# Shaping a minibinder around a tryptophan loop

A tryptophan sits in a loop of our target, a bacterial AMMECR1 domain-containing protein, offering a broad aromatic face to a 63-residue minibinder. Every structure and binding verdict here comes from computation rather than experiment.

The target: MNLSDIQKRALLKLARETIHAHLSHQNLPSWILVKELKTLGEIQSGAFVTLTIQDDLRGCIGLTESRKPLPEVIQEMAIAAATQDPRFPRVGLSELPLIKIEISVLTPPEIVPDLELIEIGRHGLVVEQGWNRGLLLPQVATEWDWDREEFLAHTCEKAGLRHSAARDSRTTVYWFEAIIFSEAESVASPD

The starting binder: MILEVIEEIKEKGMTPEEAKEFLKELIKEYPGFFNRIDNYLFPTYVPDDEEELLDLFVKIILQ

Predicted structure:
């Protein structure tokens, strides 16, 4: 799965307009009427919306999977990041010009054919065994300077499993990638 | 699995409190489901306070 630059900009614009409409008690934008977004309506993937002010986190909520169209997920997560992240107060309408929006779209997870093919910094991991499931983003392994075995072990722990569970016959390991894009210099001053 | 659980909550028209109790019973029977809910919303480490996690989860899925 790839997103074009036009599609990325359209999703970022949708997120910003959705937050603005929500905080202003207006109807949300209709993504179906936007050509570049309509073509994304067949994508059913997890996504995260991250809000920052001067590089400081202001809110971040997402879903690691969904059956909803990607533009709808982006609208819902934009509202949740702005108003429902328990770490922060609701975003005020006057704050919105100071906010930078980042979107993360997760590619559909696929079964890893050979654990030795996992690339640190490129792949995120999912470990699943029955009701237990854990997911770590690609950047987590890079941030902590983990090798492949450490990344697998920590993903197992994230799933609530023993650190050695990745090779258990009852365990399935999946990989995915994250498509991450942000507003360039979106803290606009009015002219 | 988690999408089916979410669908059941919505189809049965559960109130937020009913949904929380339903999820608590599932976690009691299948403790690993706590980790799955946590990972559904937060792919990094988060506080393991079950009550806070379920409050947020229910709020997001029923909004």
């Amino acid at each position: 799965m790839n997103l074009s630059d036009i599609q990325k900009r359209a999703l970022l614009k949708l997120a910003r307009e959705t937050i603005h409409a929500h905080l202003s008690h207006q109807n949300l934008p209709s993504w179906i009427l936007v050509k570049e977004l309509k073509t994304l309506g067949e994508i059913q993937s997890g996504a995260f919306v991250t809000l920052t002010i001067q590089d400081d986190l202001r809110g971040c909520i997402g879903l690691t999977e969904s059956r909803k169209p990607l533009p709808e997920v982006i609208q819902e997560m934009a509202i949740a990041a702005a108003t429902q992240d328990p770490r922060f107060p609701r975003v005020g309408l006057s704050e919105l010009p100071l906010i930078k929006i980042e979107i993360s779209v997760l590619t559909p997870p696929e079964i890893v054919p050979d654990l030795e093919l996992i690339e640190i910094g490129r792949h995120g991991l999912v470990v699943e065994q029955g009701w237990n499931r854990g997911l770590l983003l690609p950047q987590v392994a890079t941030e902590w300077d983990w090798d492949r075995e450490e990344f697998l072990a920590h993903t197992c722990e994230k799933a609530g499993l023993r650190h050695s569970a990745a090779r258990d016959s009852r365990t399935t390991v999946y990989w995915f990638e994250a498509i991450i894009f942000s507003e360039a210099e979106s803290v606009a001053s009015p002219d | 699995m988690i999408l089916e659980v979410i669908e059941e909550i919505k189809e049965k028209g559960m109130t937020p409190e009913e949904a929380k109790e339903f999820l608590k019973e599932l976690i009691k029977e299948y403790p690993g489901f706590f980790n799955r809910i946590d990972n559904y919303l937060f792919p990094t480490y988060v506080p393991d306070d079950e009550e806070e996690l379920l409050d947020l989860f229910v709020k997001i899925i029923l909004q």

That tryptophan is Trp131, and the binder's Met1, Tyr30 and Phe33 gather around it. Nearby, the binder's third helix meets target Arg133, Lys158 and the backbone of Thr64. Each trial changes the baseline, meaning the best design so far.

## Trial 1: Phenylalanine in place of Leu26

Basically, this change pushes predicted binding downward. Leu26, in the binder's second helix, only grazes target Trp131. With phenylalanine there, the complex cannot be modelled reliably, so contacts offer no explanation. The ring may fit poorly within the binder itself.

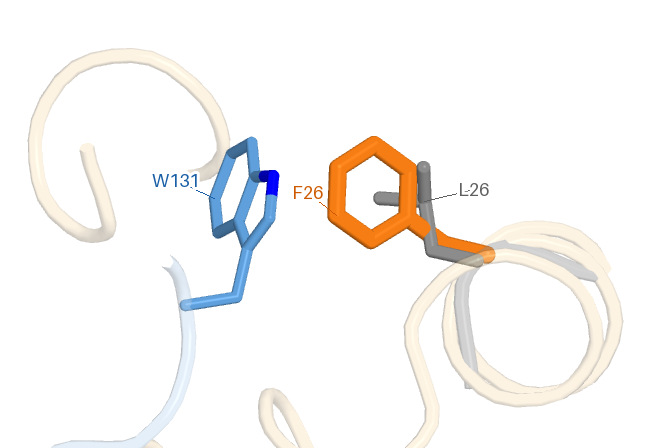
Phenylalanine in place of Leu26 near Trp131, with the old side chain gray, the new one orange and target residues blue. In every panel, a dashed line is a polar contact in that particular model; the text goes by what most predictions agree on, which may be fewer bonds.

## Trial 2: Phenylalanine in place of Leu3

Predicted affinity improves over the baseline. Leu3, in the first helix, rests against target Glu65 and Arg67. Phenylalanine keeps those contacts and adds Ser66, so a broad, flat side chain probably covers this loop better. Phe3 joins the baseline.

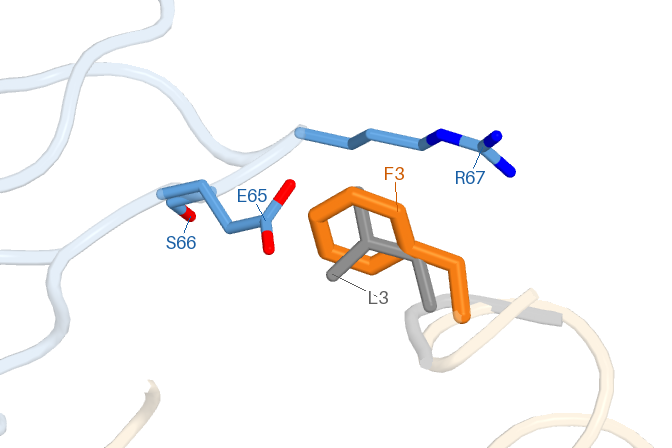
Phenylalanine in place of Leu3, with target Glu65, Ser66 and Arg67.

## Trial 3: Lysine in place of Tyr40

The model reports severely impaired binding. Tyr40, in the third helix, lies against target Leu63 and Glu65 while its backbone hydrogen-bonds to that of Thr64. The lysine version has no dependable placement. A flexible, charged chain is probably a poor substitute for a ring beside Leu63.

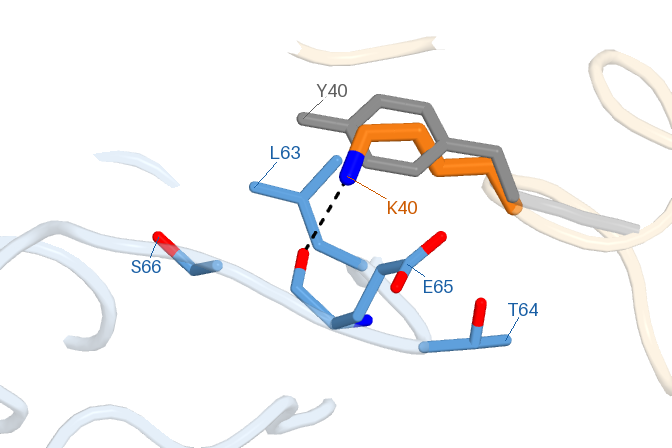
Lysine in place of Tyr40, with target Leu63, Thr64, Glu65 and Ser66.

## Trial 4: Tyrosine in place of Leu26, histidine in place of Asp38

In predicted binding, this pair leaves the binder inferior to the baseline. Tyr26 skims target Trp131, just as leucine does. In the third helix, His38 hydrogen-bonds to target Lys158, which Asp38 only brushes in this baseline. Meanwhile, binder Arg36 trades its salt bridge with Glu128 for one with Glu65 and lets go of the Gly130 backbone. Neither change can be blamed alone.

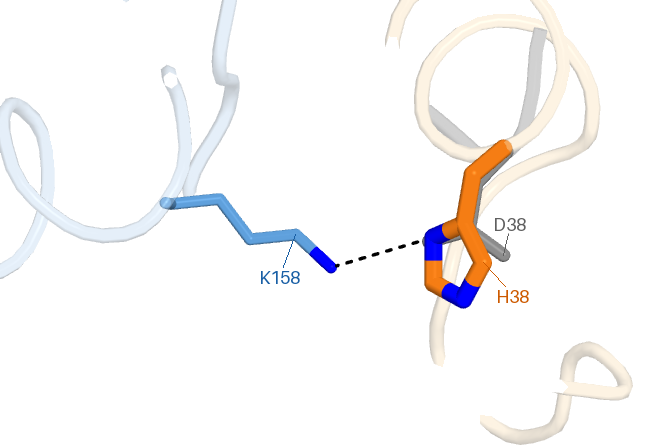
Histidine in place of Asp38, with target Lys158.

## Trial 5: Leucine in place of Glu4

This change seems to diminish modelled affinity. Glu4, in the first helix, forms a salt bridge with target Arg67, whereas leucine finds no lasting partner. Losing that pairing of opposite charges is the likely cost.

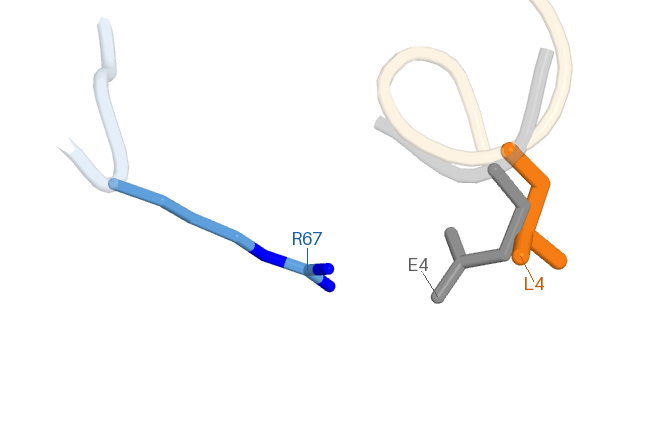
Leucine in place of Glu4, with target Arg67.

## Trial 6: Phenylalanine in place of Leu26, tyrosine in place of Phe33

Together, these changes push predicted binding sharply downward. In the baseline, the third helix's Phe33 leans on target Trp131, with Leu26 at the fringe. The altered binder cannot be positioned with confidence. Phe26 alone carries a smaller penalty in trial 1, so the new hydroxyl may add to the trouble, but that comparison involves a different baseline.

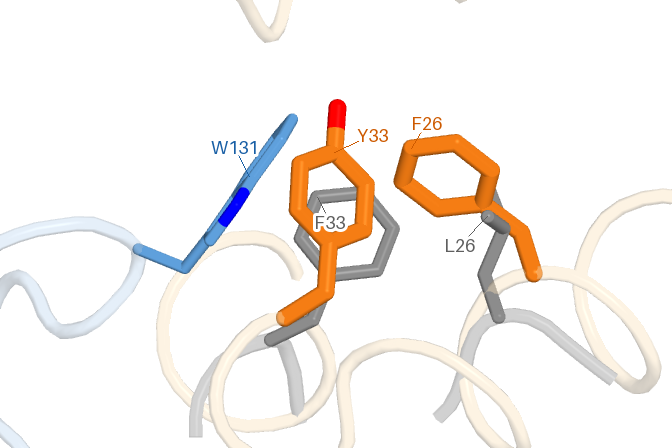
Tyrosine in place of Phe33 and phenylalanine in place of Leu26, with target Trp131.

## Trial 7: Valine in place of Leu26

Computed affinity falls below the baseline. Valine actually makes firmer contact with target Trp131 than leucine does, although binder Arg36 loses its hydrogen bond to the Gly130 backbone. With both larger and smaller replacements faring worse, leucine's shape may matter more to the binder's own packing than to touching the target.

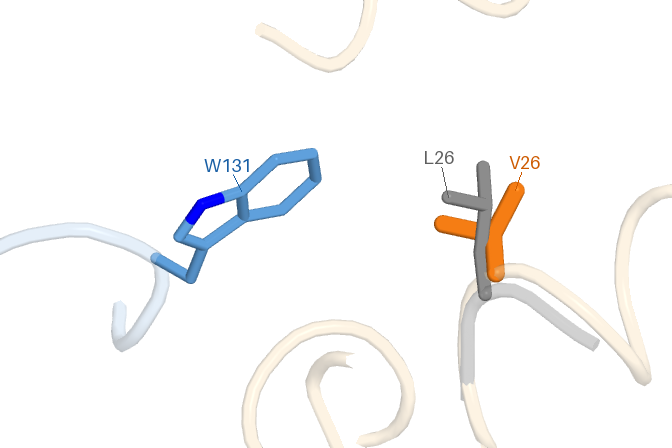
Valine in place of Leu26, with target Trp131.

## Trial 8: Lysine in place of Pro43

The model reports improved binding. Pro43, in the loop after the third helix, sits against target Phe48, while lysine merely brushes Cys60. The added packing appears elsewhere: binder Phe42 reaches target Cys60, and binder Leu56 meets target Ile61. Removing proline's rigid ring may let the loop settle differently. Lys43 is carried forward.

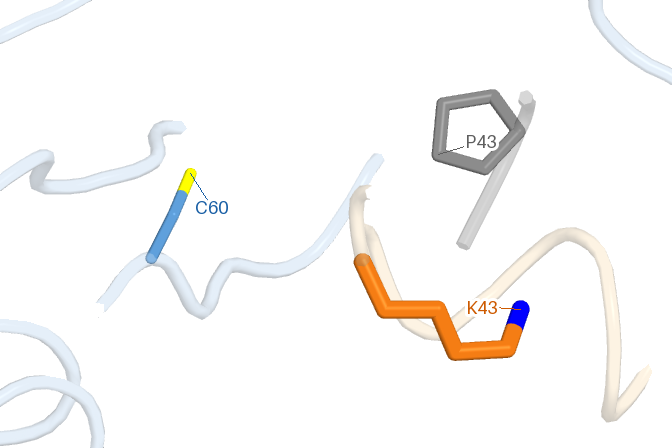
Lysine in place of Pro43, with target Cys60 and the old binder laid onto the new pose.

## Trial 9: Leucine in place of Phe42

For binding the target, this version is predicted to be inferior to the baseline. The binder's loop residue Phe42 nestles among target Phe48, Cys60, Gly62 and Leu137. Leucine keeps most of that, including a backbone hydrogen bond to Gly62, but exchanges Cys60 for Thr64.

Binder Leu56 also leaves Ile61 and binder Gln63 loses its hydrogen bond to Gln84, although Asp38 gains a salt bridge with Lys158. The larger ring probably fills this hydrophobic patch better.

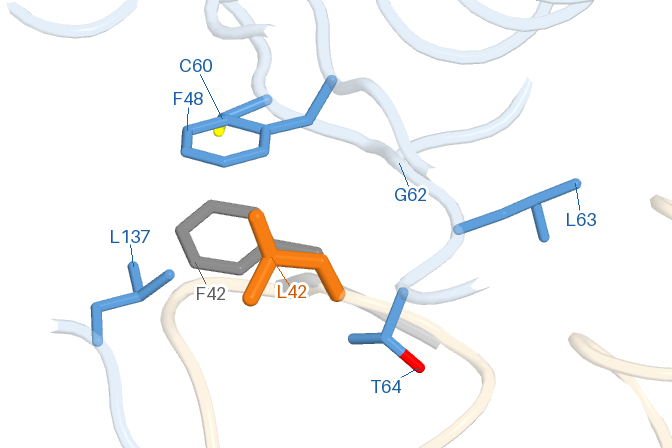
Leucine in place of Phe42, with target Phe48, Cys60, Gly62, Leu63, Thr64 and Leu137.

## Trial 10: Glutamine in place of Leu41

This change seems to cut predicted affinity steeply. Both side chains at this loop position make only glancing contact with target Gly62 and Leu63, and binder Asn39 loses a hydrogen bond to Lys158. That hardly explains so large a drop. Leucine may provide hydrophobic support for the loop that a polar amide cannot.

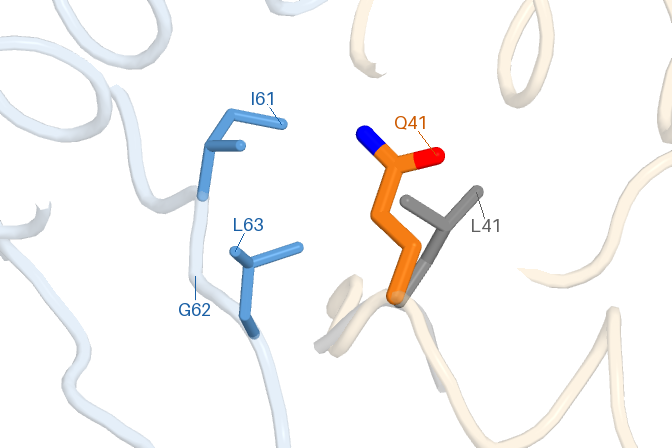
Glutamine in place of Leu41, with target Ile61, Gly62 and Leu63.

## Trial 11: Tyrosine in place of Phe3

Basically, predicted binding stays where it is. Tyrosine covers the same target stretch, Glu65 to Arg67, and adds hydrogen bonds to Glu65 and the Ser66 backbone. These may only repay the cost of taking polar groups away from water. The shared ring appears to be what counts, and Phe3 stays.

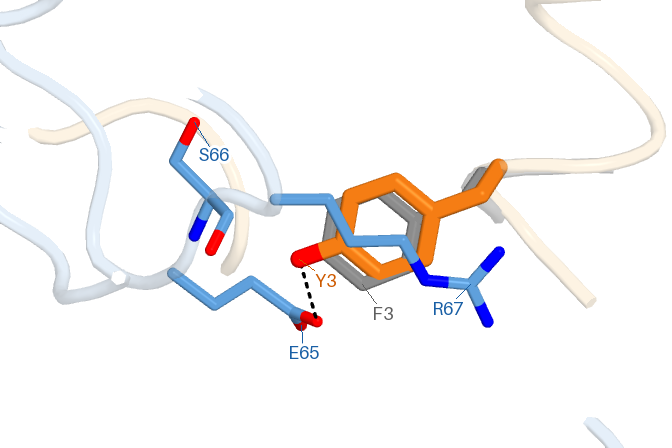
Tyrosine in place of Phe3, with target Glu65, Ser66 and Arg67.

## Trial 12: Glutamine in place of Lys59

Predicted affinity holds at about the baseline level. In the fourth helix, lysine and glutamine alike just skim target Gln84, so the charge seems to matter little here. The baseline keeps Lys59.

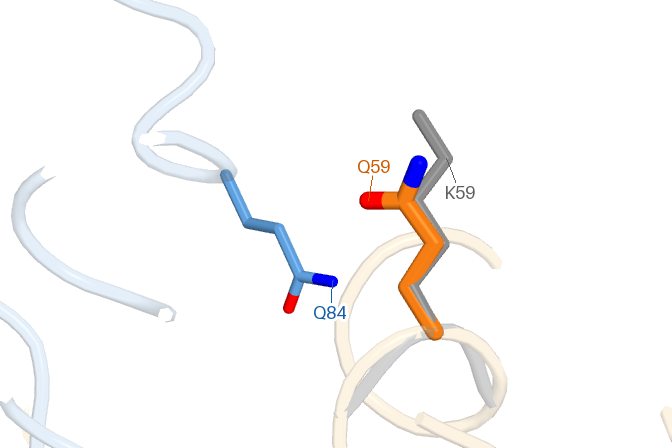
Glutamine in place of Lys59, with target Gln84.

## Trial 13: Serine in place of both Arg36 and Asn39

The model reports better binding for this pair of third-helix changes. Arg36 forms a salt bridge with target Glu128 and a hydrogen bond to the Gly130 backbone, but it also presses against the positive Arg133. Ser36 instead hydrogen-bonds to the backbone of Trp131 and Arg133.

Ser39 gives up asparagine's hydrogen bonds to Arg133 and Lys158, keeps those to Thr64 and Leu135, and tucks against Gly134 and Leu135. Binder Asp38 gains a salt bridge with Lys158.

Short side chains may let the helix sit closer while relieving charge repulsion, though the credit cannot be divided between the changes. Both serines enter the baseline.

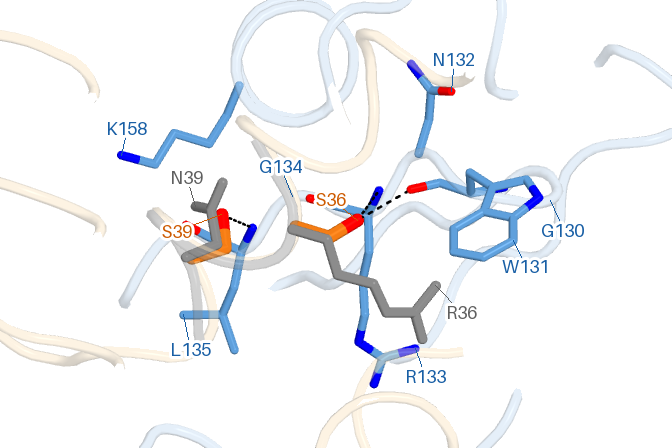
Serine in place of Arg36 and Asn39, with target Gly130 through Leu135 and Lys158.

## Trial 14: Lysine in place of Ser36

In predicted binding, this binder is far inferior to the baseline. Lysine recovers arginine's links to target Glu128 and Gly130, but forfeits serine's hydrogen bonds to the Trp131 and Arg133 backbone, lying against those residues instead. Binder Ser39 picks up a bond to the Arg133 backbone, yet Val5 leaves Trp131 and Lys43 ends up near the like-charged target Lys158.

A long, positive side chain seems ill suited beside Arg133, even with a salt bridge on offer.

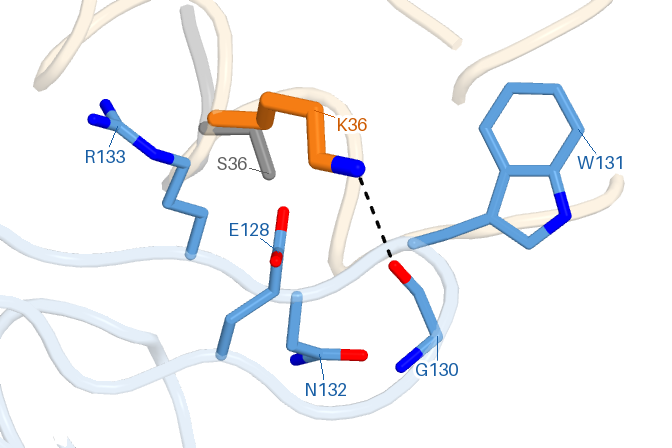
Lysine in place of Ser36, with target Glu128, Gly130, Trp131, Asn132 and Arg133.

## Trial 15: Asparagine in place of Asp38

This change seems to weaken modelled affinity. Asparagine is close to aspartate in shape but neutral, so the salt bridge with target Lys158 becomes an ordinary hydrogen bond. Binder Thr44 also loses touch with Cys60 and Arg87. Negative charge probably helps here, which also fits the histidine result in trial 4.

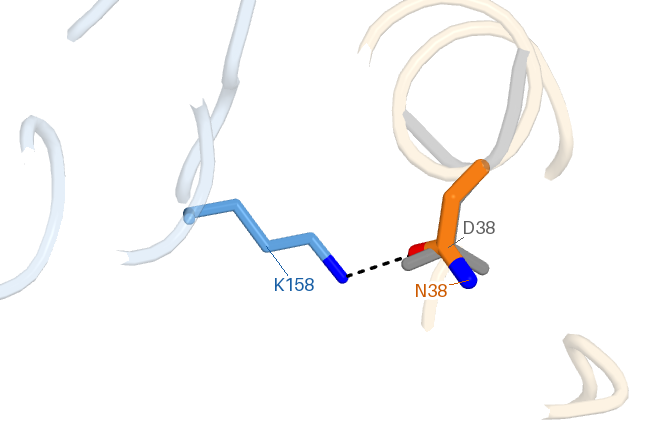
Asparagine in place of Asp38, with target Lys158.

## What this target wants

The best design comes from trial 13 and carries Phe3, Ser36, Ser39 and Lys43. It is predicted to bind far better than the starting binder, with a confidently modelled interface.

The final binder: MIFEVIEEIKEKGMTPEEAKEFLKELIKEYPGFFNSIDSYLFKTYVPDDEEELLDLFVKIILQ

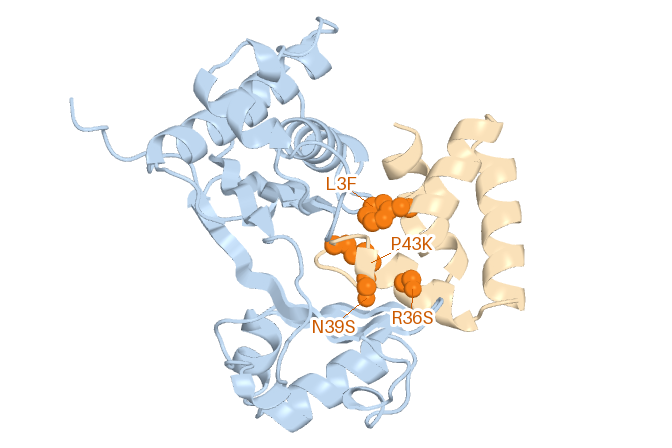
The whole final complex, with the target pale blue, the binder pale orange and side chains that differ from the start as orange spheres.

The predictions favor aromatic rings at binder position 3 along the target's Glu65 to Arg67 loop, at 40 beside Leu63, and at 42 against Phe48, Cys60 and Leu137. Binder Met1, Val5, Tyr30 and Phe33 surround target Trp131, though none is tested alone. Acidic side chains are preferred at 4 and 38, facing target Arg67 and Lys158. Small serines at 36 and 39 do well as a pair, hydrogen-bonding to the target's backbone, and lysine is favored over proline at 43.

The same predictions argue against lysine at 36 or 40, removing either of those negative charges, and shrinking Phe42. They also favor keeping Leu26 and Leu41, even though both make little contact with the target.